The target is an HTH lysR-type domain-containing protein from Clostridia.

Target sequence: MQIKFKLWIENDDGELIIGEGLLKLLLAIKETGSISKASKKLDMSYRTAWGKLKKVEDRLDCNLIEKKSGGESGGGTTLTHNGEKLLENYINLYDKTDNFVQKQFLDLLETTDLCE

Starting minibinder sequence: NKEKEKDGLVTFYFPMPVPVTIGGKTLRAYVEVEVTLTPKERKLFALFRARKGDGSSPELEALAQRFATQWQEAVQ

All structures here, and the binding outcomes drawn from them, are computed rather than measured.

I'd call the binder mutant Thr36→His/Glu41→Arg neutral for predicted binding. Position 36 loses its backbone pairing with target Gln2, and Arg41 gives up the glutamate's hydrogen bond and packing with target Met1. New contact between binder Leu63 and target Leu108 may compensate. The starting design remains the baseline.

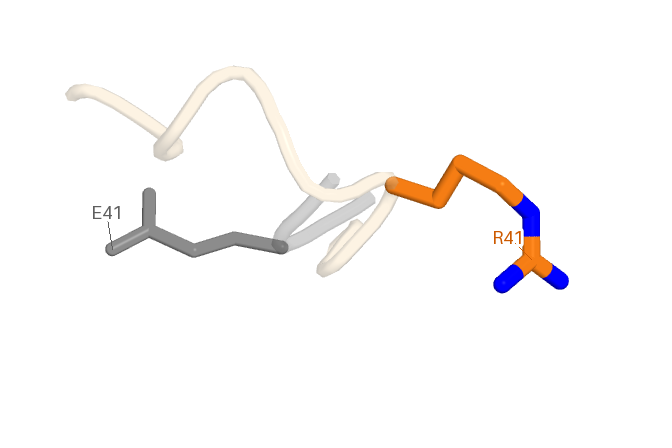
Glu41→Arg, old side chain gray and new orange, with no target residue (otherwise blue) near enough to draw. Dashes in these pictures mark polar contacts in a single prediction; the text goes by what most predictions agree on, which may be fewer bonds.

For this binder, Ile22→Met/Glu41→Pro/Trp71→Leu is predicted to hinder binding. Originally, Ile22 touches target Leu86 and Asn89, while Trp71 lies against target Leu7, Thr97 and Phe100. The mutant cannot be placed reliably; proline in the first helix and loss of the large indole are both plausible causes.

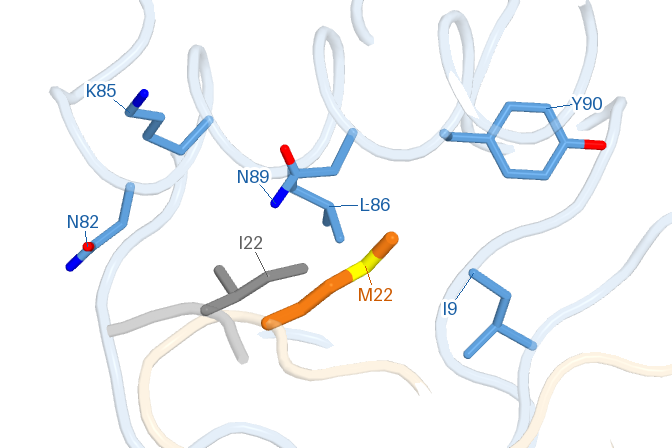
Ile22→Met beside target Leu86 and Asn89.

Under Gly23→Met/Glu32→Asp, modelled affinity moves upward. Where the loop glycine only grazes target Asn82, methionine's flexible side chain reaches Asn82, Lys85 and Leu86. Asp32 keeps the glutamate's backbone pairing with target Lys6 and contact with Trp8. The added packing suggests a role for Met23, though neither mutation is tested alone. Both enter the baseline.

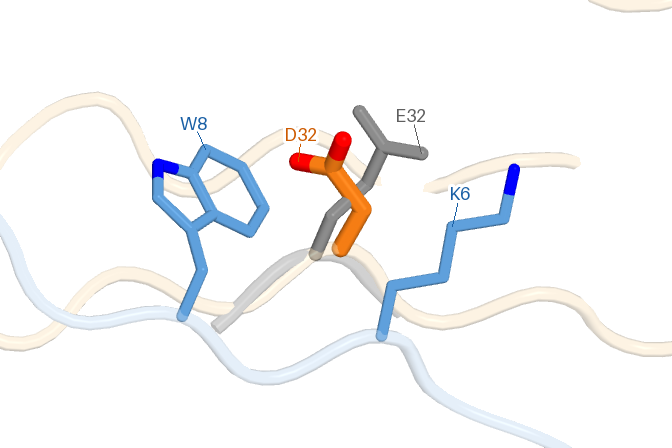
Glu32→Asp beside target Lys6 and Trp8.

Ala29→Asn/Glu34→Asp is expected to lower affinity sharply. Both lie in the binder's third strand, which pairs with the target's sheet: Ala29 brushes target Trp8, Ile9 and Leu93, and Glu34 forms a salt bridge with target Lys6. No dependable complex emerges. A polar amide may suit those hydrophobic neighbours poorly, or the shorter acid may miss the lysine.

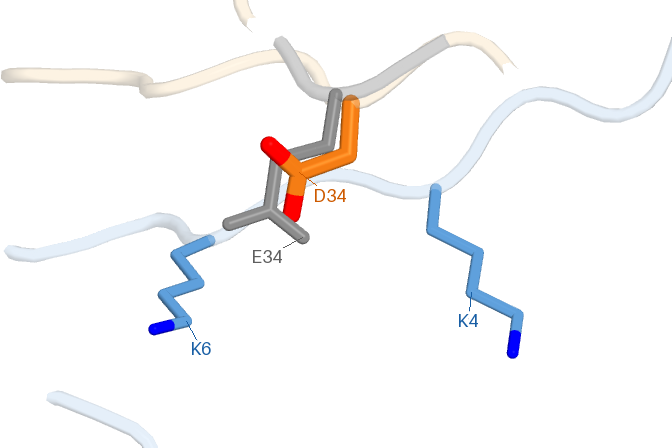
Glu34→Asp beside target Lys4 and Lys6.

I'd call Ile22→Tyr/Ala29→Val a heavy loser for predicted binding. Tyr22 replaces packing against target Asn89 with a hydrogen bond and reaches Leu86, while Val29 presses on target Ile9 and Leu93. Yet binder Trp71 loses its hydrogen bond to target Thr97 and its contact with Phe100. The extra bulk may displace the second helix.

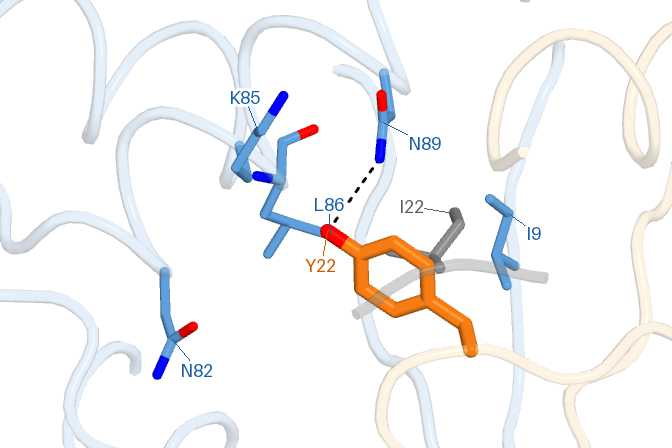
Ile22→Tyr near target Ile9, Leu86 and Asn89.

For this binder, Met23→Lys/Phe67→Gln greatly hinders computed binding. The baseline sets Met23 against target Asn82, Lys85 and Leu86, and Phe67 against target Phe100 and Val101. The mutant's placement is uncertain, but making both side chains polar probably weakens two separate patches at once.

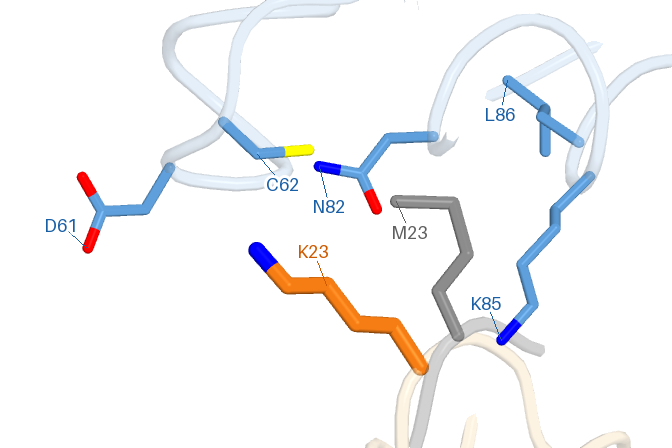
Met23→Lys near target Asn82, Lys85 and Leu86.

Under Lys25→Arg/Phe67→Trp, predicted affinity rises. Arg25 keeps the lysine's contact with target Leu60 and adds a hydrogen bond to its backbone. Trp67 spreads across target Phe100, Gln104, Phe105 and Leu108, hydrogen-bonding to Gln104. A broad ring with one donor seems well matched to a hydrophobic helix face interrupted by an amide. Both mutations join the baseline.

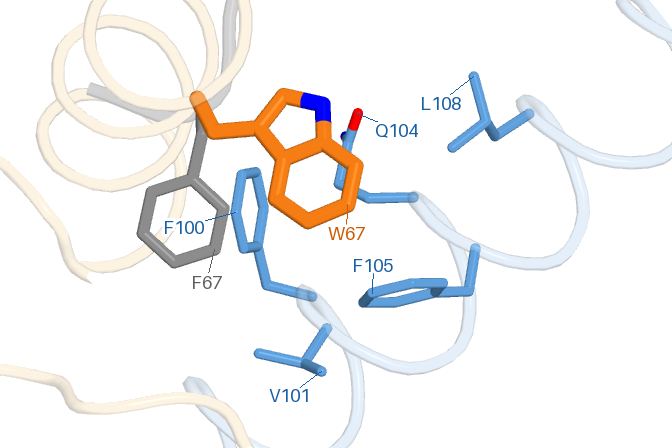
Phe67→Trp among target Phe100, Gln104, Phe105 and Leu108.

Ile22→Asn/Arg25→Thr is expected to reduce affinity severely. Asn22 still touches target Asn89, though with a polar group replacing hydrocarbon. Thr25, presumably too short, loses both the packing and the hydrogen bond at target Leu60. Nearby, binder Met23 loses its backbone hydrogen bond to target Asn89.

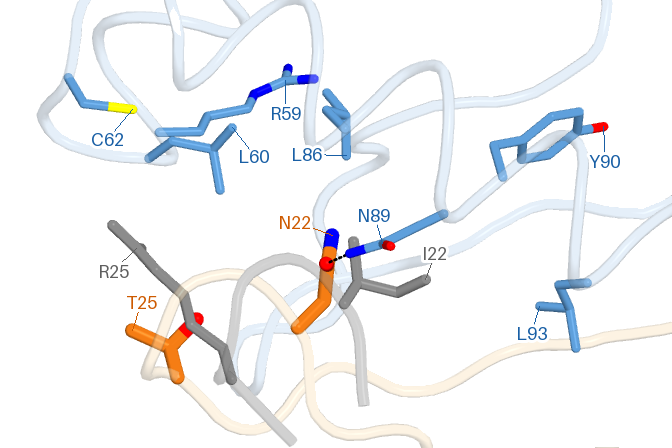
Ile22→Asn/Arg25→Thr with target Leu60, Leu86 and Asn89.

I'd call Arg25→Tyr/Val33→Leu/Leu63→Ile a loser for modelled binding. Tyr25 preserves the interactions with target Leu60, and Leu33 those with target Val101 and Phe105. Ile63 drops only a marginal touch on target Leu108. Binder Phe14 and Leu44 lose some packing, but the contacts offer no clear explanation.

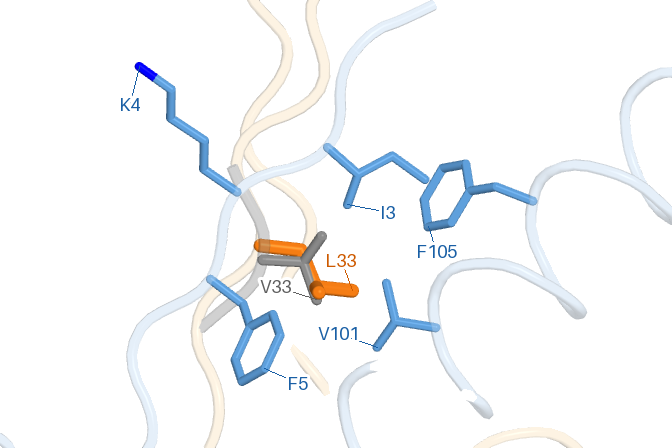
Val33→Leu near target Ile3, Val101 and Phe105.

For this binder, Ile22→Leu/Leu63→Phe is predicted to be binding-neutral. Leu22 retains target Asn89 and adds Ile9, while Phe63 reaches target Gln104, Phe105 and Leu108. Meanwhile, binder Phe14 leaves target Phe100 and binder Leu44 leaves target Leu108, perhaps cancelling the gains. The baseline stands.

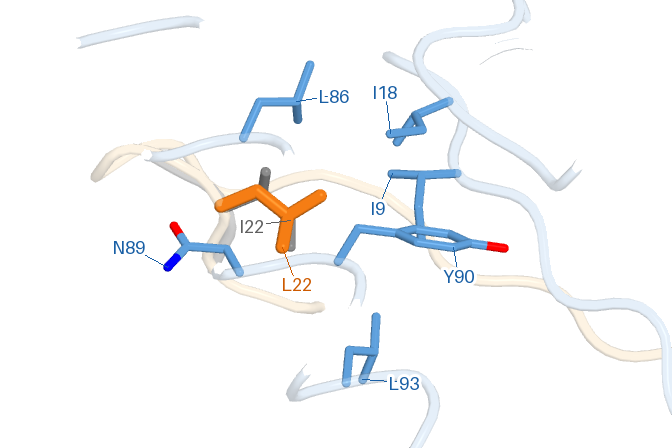
Ile22→Leu near target Ile9 and Asn89.

Under Arg28→Ser/Lys43→Glu/Leu63→Lys, computed affinity moves downward. Ser28 maintains backbone pairing with target Glu10, and Lys63 finds no lasting partner. Glu43 loses the lysine's hydrogen bonds to the backbone of target Thr112 and Asp113. A carboxylate cannot donate such bonds, and the target's acidic tail may also repel it.

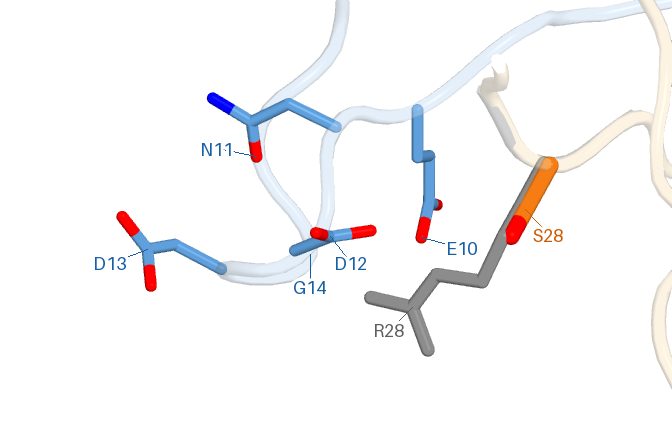
Arg28→Ser beside target Glu10 and Asp12.

Pro17→Gln/Glu34→Asp/Leu44→Lys is expected to raise affinity greatly. Position 17 makes no stable target contact in either form. Asp34 keeps its backbone pairing with target Lys4 and now also rests against it. Position 44 trades packing on target Leu108 and Leu109 for light contact with Asp113, Leu114 and Glu116. Attraction between lysine and this acidic tail is plausible, although the contacts hardly explain so large a gain. All three mutations enter the baseline. Since Asp34 is tolerated here, Asn29 becomes the likelier cause of that earlier pair's decline.

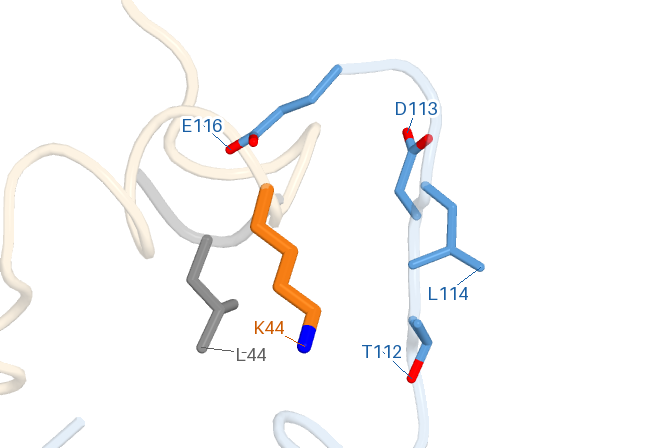
Leu44→Lys near target Asp113, Leu114 and Glu116, with the old binder overlaid on the new pose.

I'd call Met23→Leu/Trp71→Ile a loser for predicted binding. Leu23 still meets target Asn82 and Lys85 but loses Leu86 and the backbone hydrogen bond to Asn89. Ile71 touches target Leu93 instead of Thr97 and Phe100, and cannot reproduce the indole's hydrogen bond. Hydrophobic character alone appears insufficient at one or both sites.

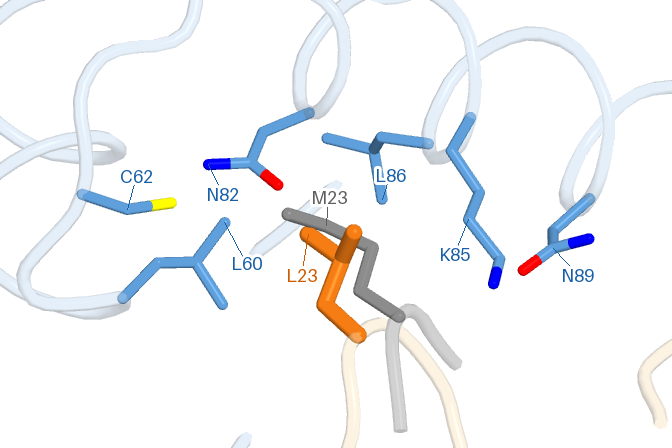
Met23→Leu with target Asn82, Lys85, Leu86 and Asn89.

For this binder, Val31→Ala/Val35→Leu/Phe48→Glu hinders modelled binding. Ala31 loses valine's packing against target Phe5 and Thr97, and Glu48 loses the ring's contact with target Leu108. Leu35 extends to target Phe105 and Leu108, but the nonpolar surface removed at the other two sites may outweigh that.

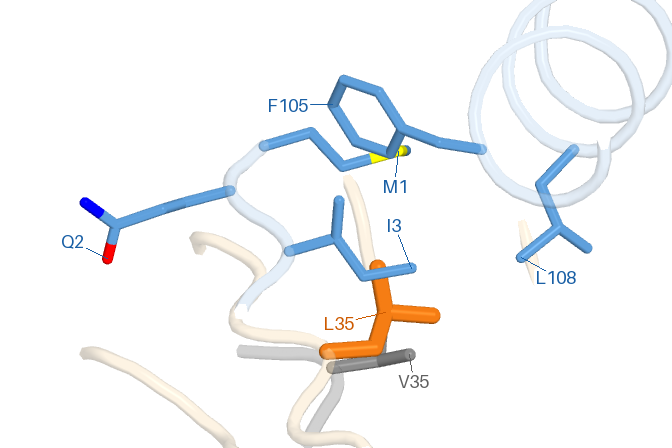
Val35→Leu near target Met1, Ile3, Phe105 and Leu108.

Under Val35→Leu/Thr38→Glu, predicted affinity climbs. Leu35 again keeps target Met1 and exchanges Ile3 for Phe105 and Leu108, while position 38, previously free, just skims Met1. Binder Lys44 also gains hydrogen bonds to the backbone of target Leu109, Thr111 and Leu114. Both mutations pass into the baseline, and the result suggests that the preceding mutant suffers at position 31, 48 or both.

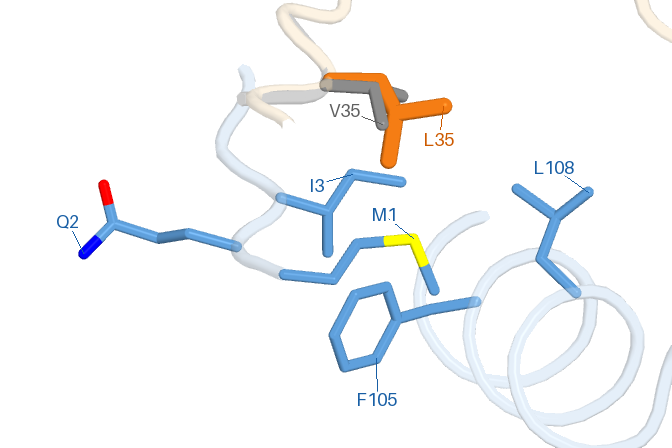
Val35→Leu with target Met1, Phe105 and Leu108.

Glu41→Asp/Gln76→Lys is expected to lower affinity. Asp41 still touches target Met1 but no longer hydrogen-bonds to its backbone, probably for want of one methylene. Lys76 gains a backbone hydrogen bond to target Lys96, while binder Lys44 loses its bonds to target Leu109 and Leu114.

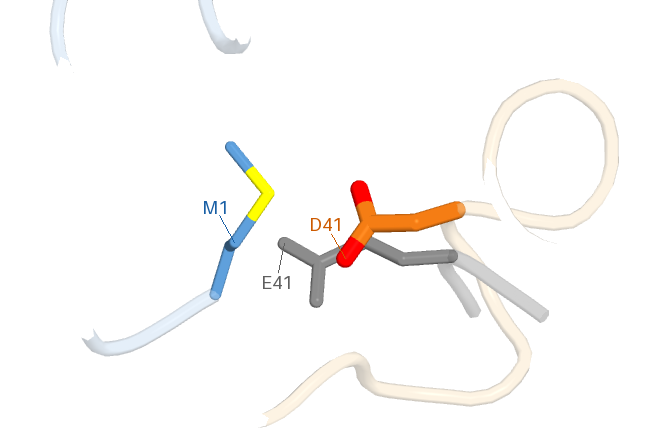
Glu41→Asp beside target Met1.

I'd call Tyr30→Gly/Glu38→Gln a loser for computed binding. Gly30 preserves backbone pairing with target Trp8, but the ring that covers Trp8 and Glu10 is gone, and glycine may loosen the strand. Gln38 gives up only a faint contact with target Met1, so position 30 is the stronger suspect.

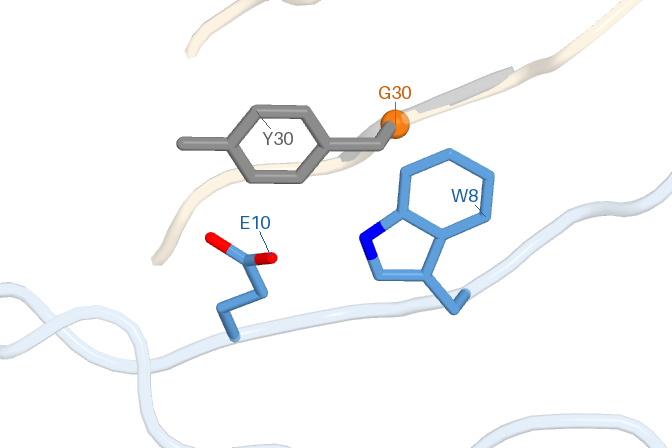
Tyr30→Gly beside target Trp8 and Glu10.

For this binder, Glu41→Leu/Ala74→Ile is predicted to hinder binding. Ile74 settles against target Phe100, which alanine only brushes, but Leu41 loses both the hydrogen bond and the packing at target Met1. Binder Leu35 and Lys44 also shed contacts, suggesting a wider loosening. Neither mutation is kept.

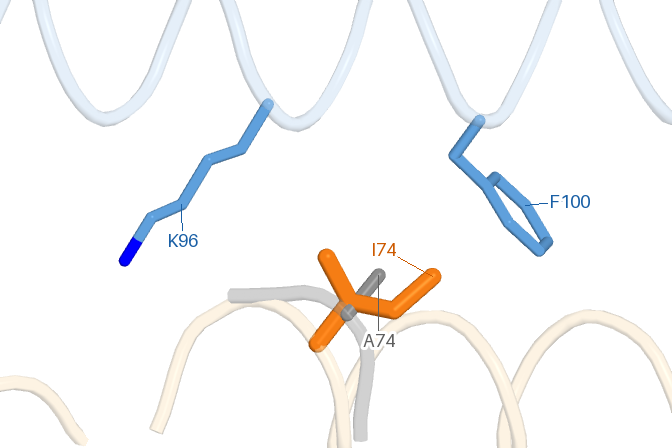
Ala74→Ile near target Lys96 and Phe100.

The best design carries Pro17→Gln/Gly23→Met/Lys25→Arg/Glu32→Asp/Glu34→Asp/Val35→Leu/Thr38→Glu/Leu44→Lys/Phe67→Trp. It is predicted to bind far better than the start, through a confidently modelled interface.

Final sequence: NKEKEKDGLVTFYFPMQVPVTIMGRTLRAYVDVDLTLEPKERKKFALFRARKGDGSSPELEALAQRWATQWQEAVQ

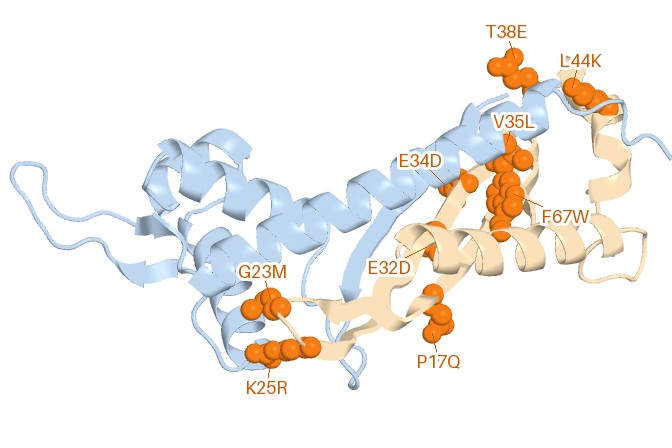
The final complex, target pale blue and binder pale orange, with mutated side chains as orange spheres.

Against this target, the predictions favor a binder strand whose positions 28, 30, 32, 34 and 36 pair through the backbone with target Glu10, Trp8, Lys6, Lys4 and Gln2. Side-chain preferences are less certain, because the mutations come in groups. Along that strand they point to an aromatic ring at 30, valine at 31 and leucine at 35, with aspartate acceptable at 32 and 34.

Around the strand, the favored binder has isoleucine or leucine at 22, methionine at 23 against target Leu86, and arginine at 25 reaching the backbone of target Leu60. Tryptophans at 67 and 71 cover the helix around target Phe100 while hydrogen-bonding to Gln104 and Thr97. Binder Glu41 holds target Met1, binder Phe48 covers target Leu108, and lysines at 43 and 44 suit the target's acidic tail.

The predictions discourage enlarging binder Ala29, placing tyrosine or asparagine at 22, shortening or replacing Glu41, introducing acids at 43 or 48, and stripping the rings from 30, 67 or 71.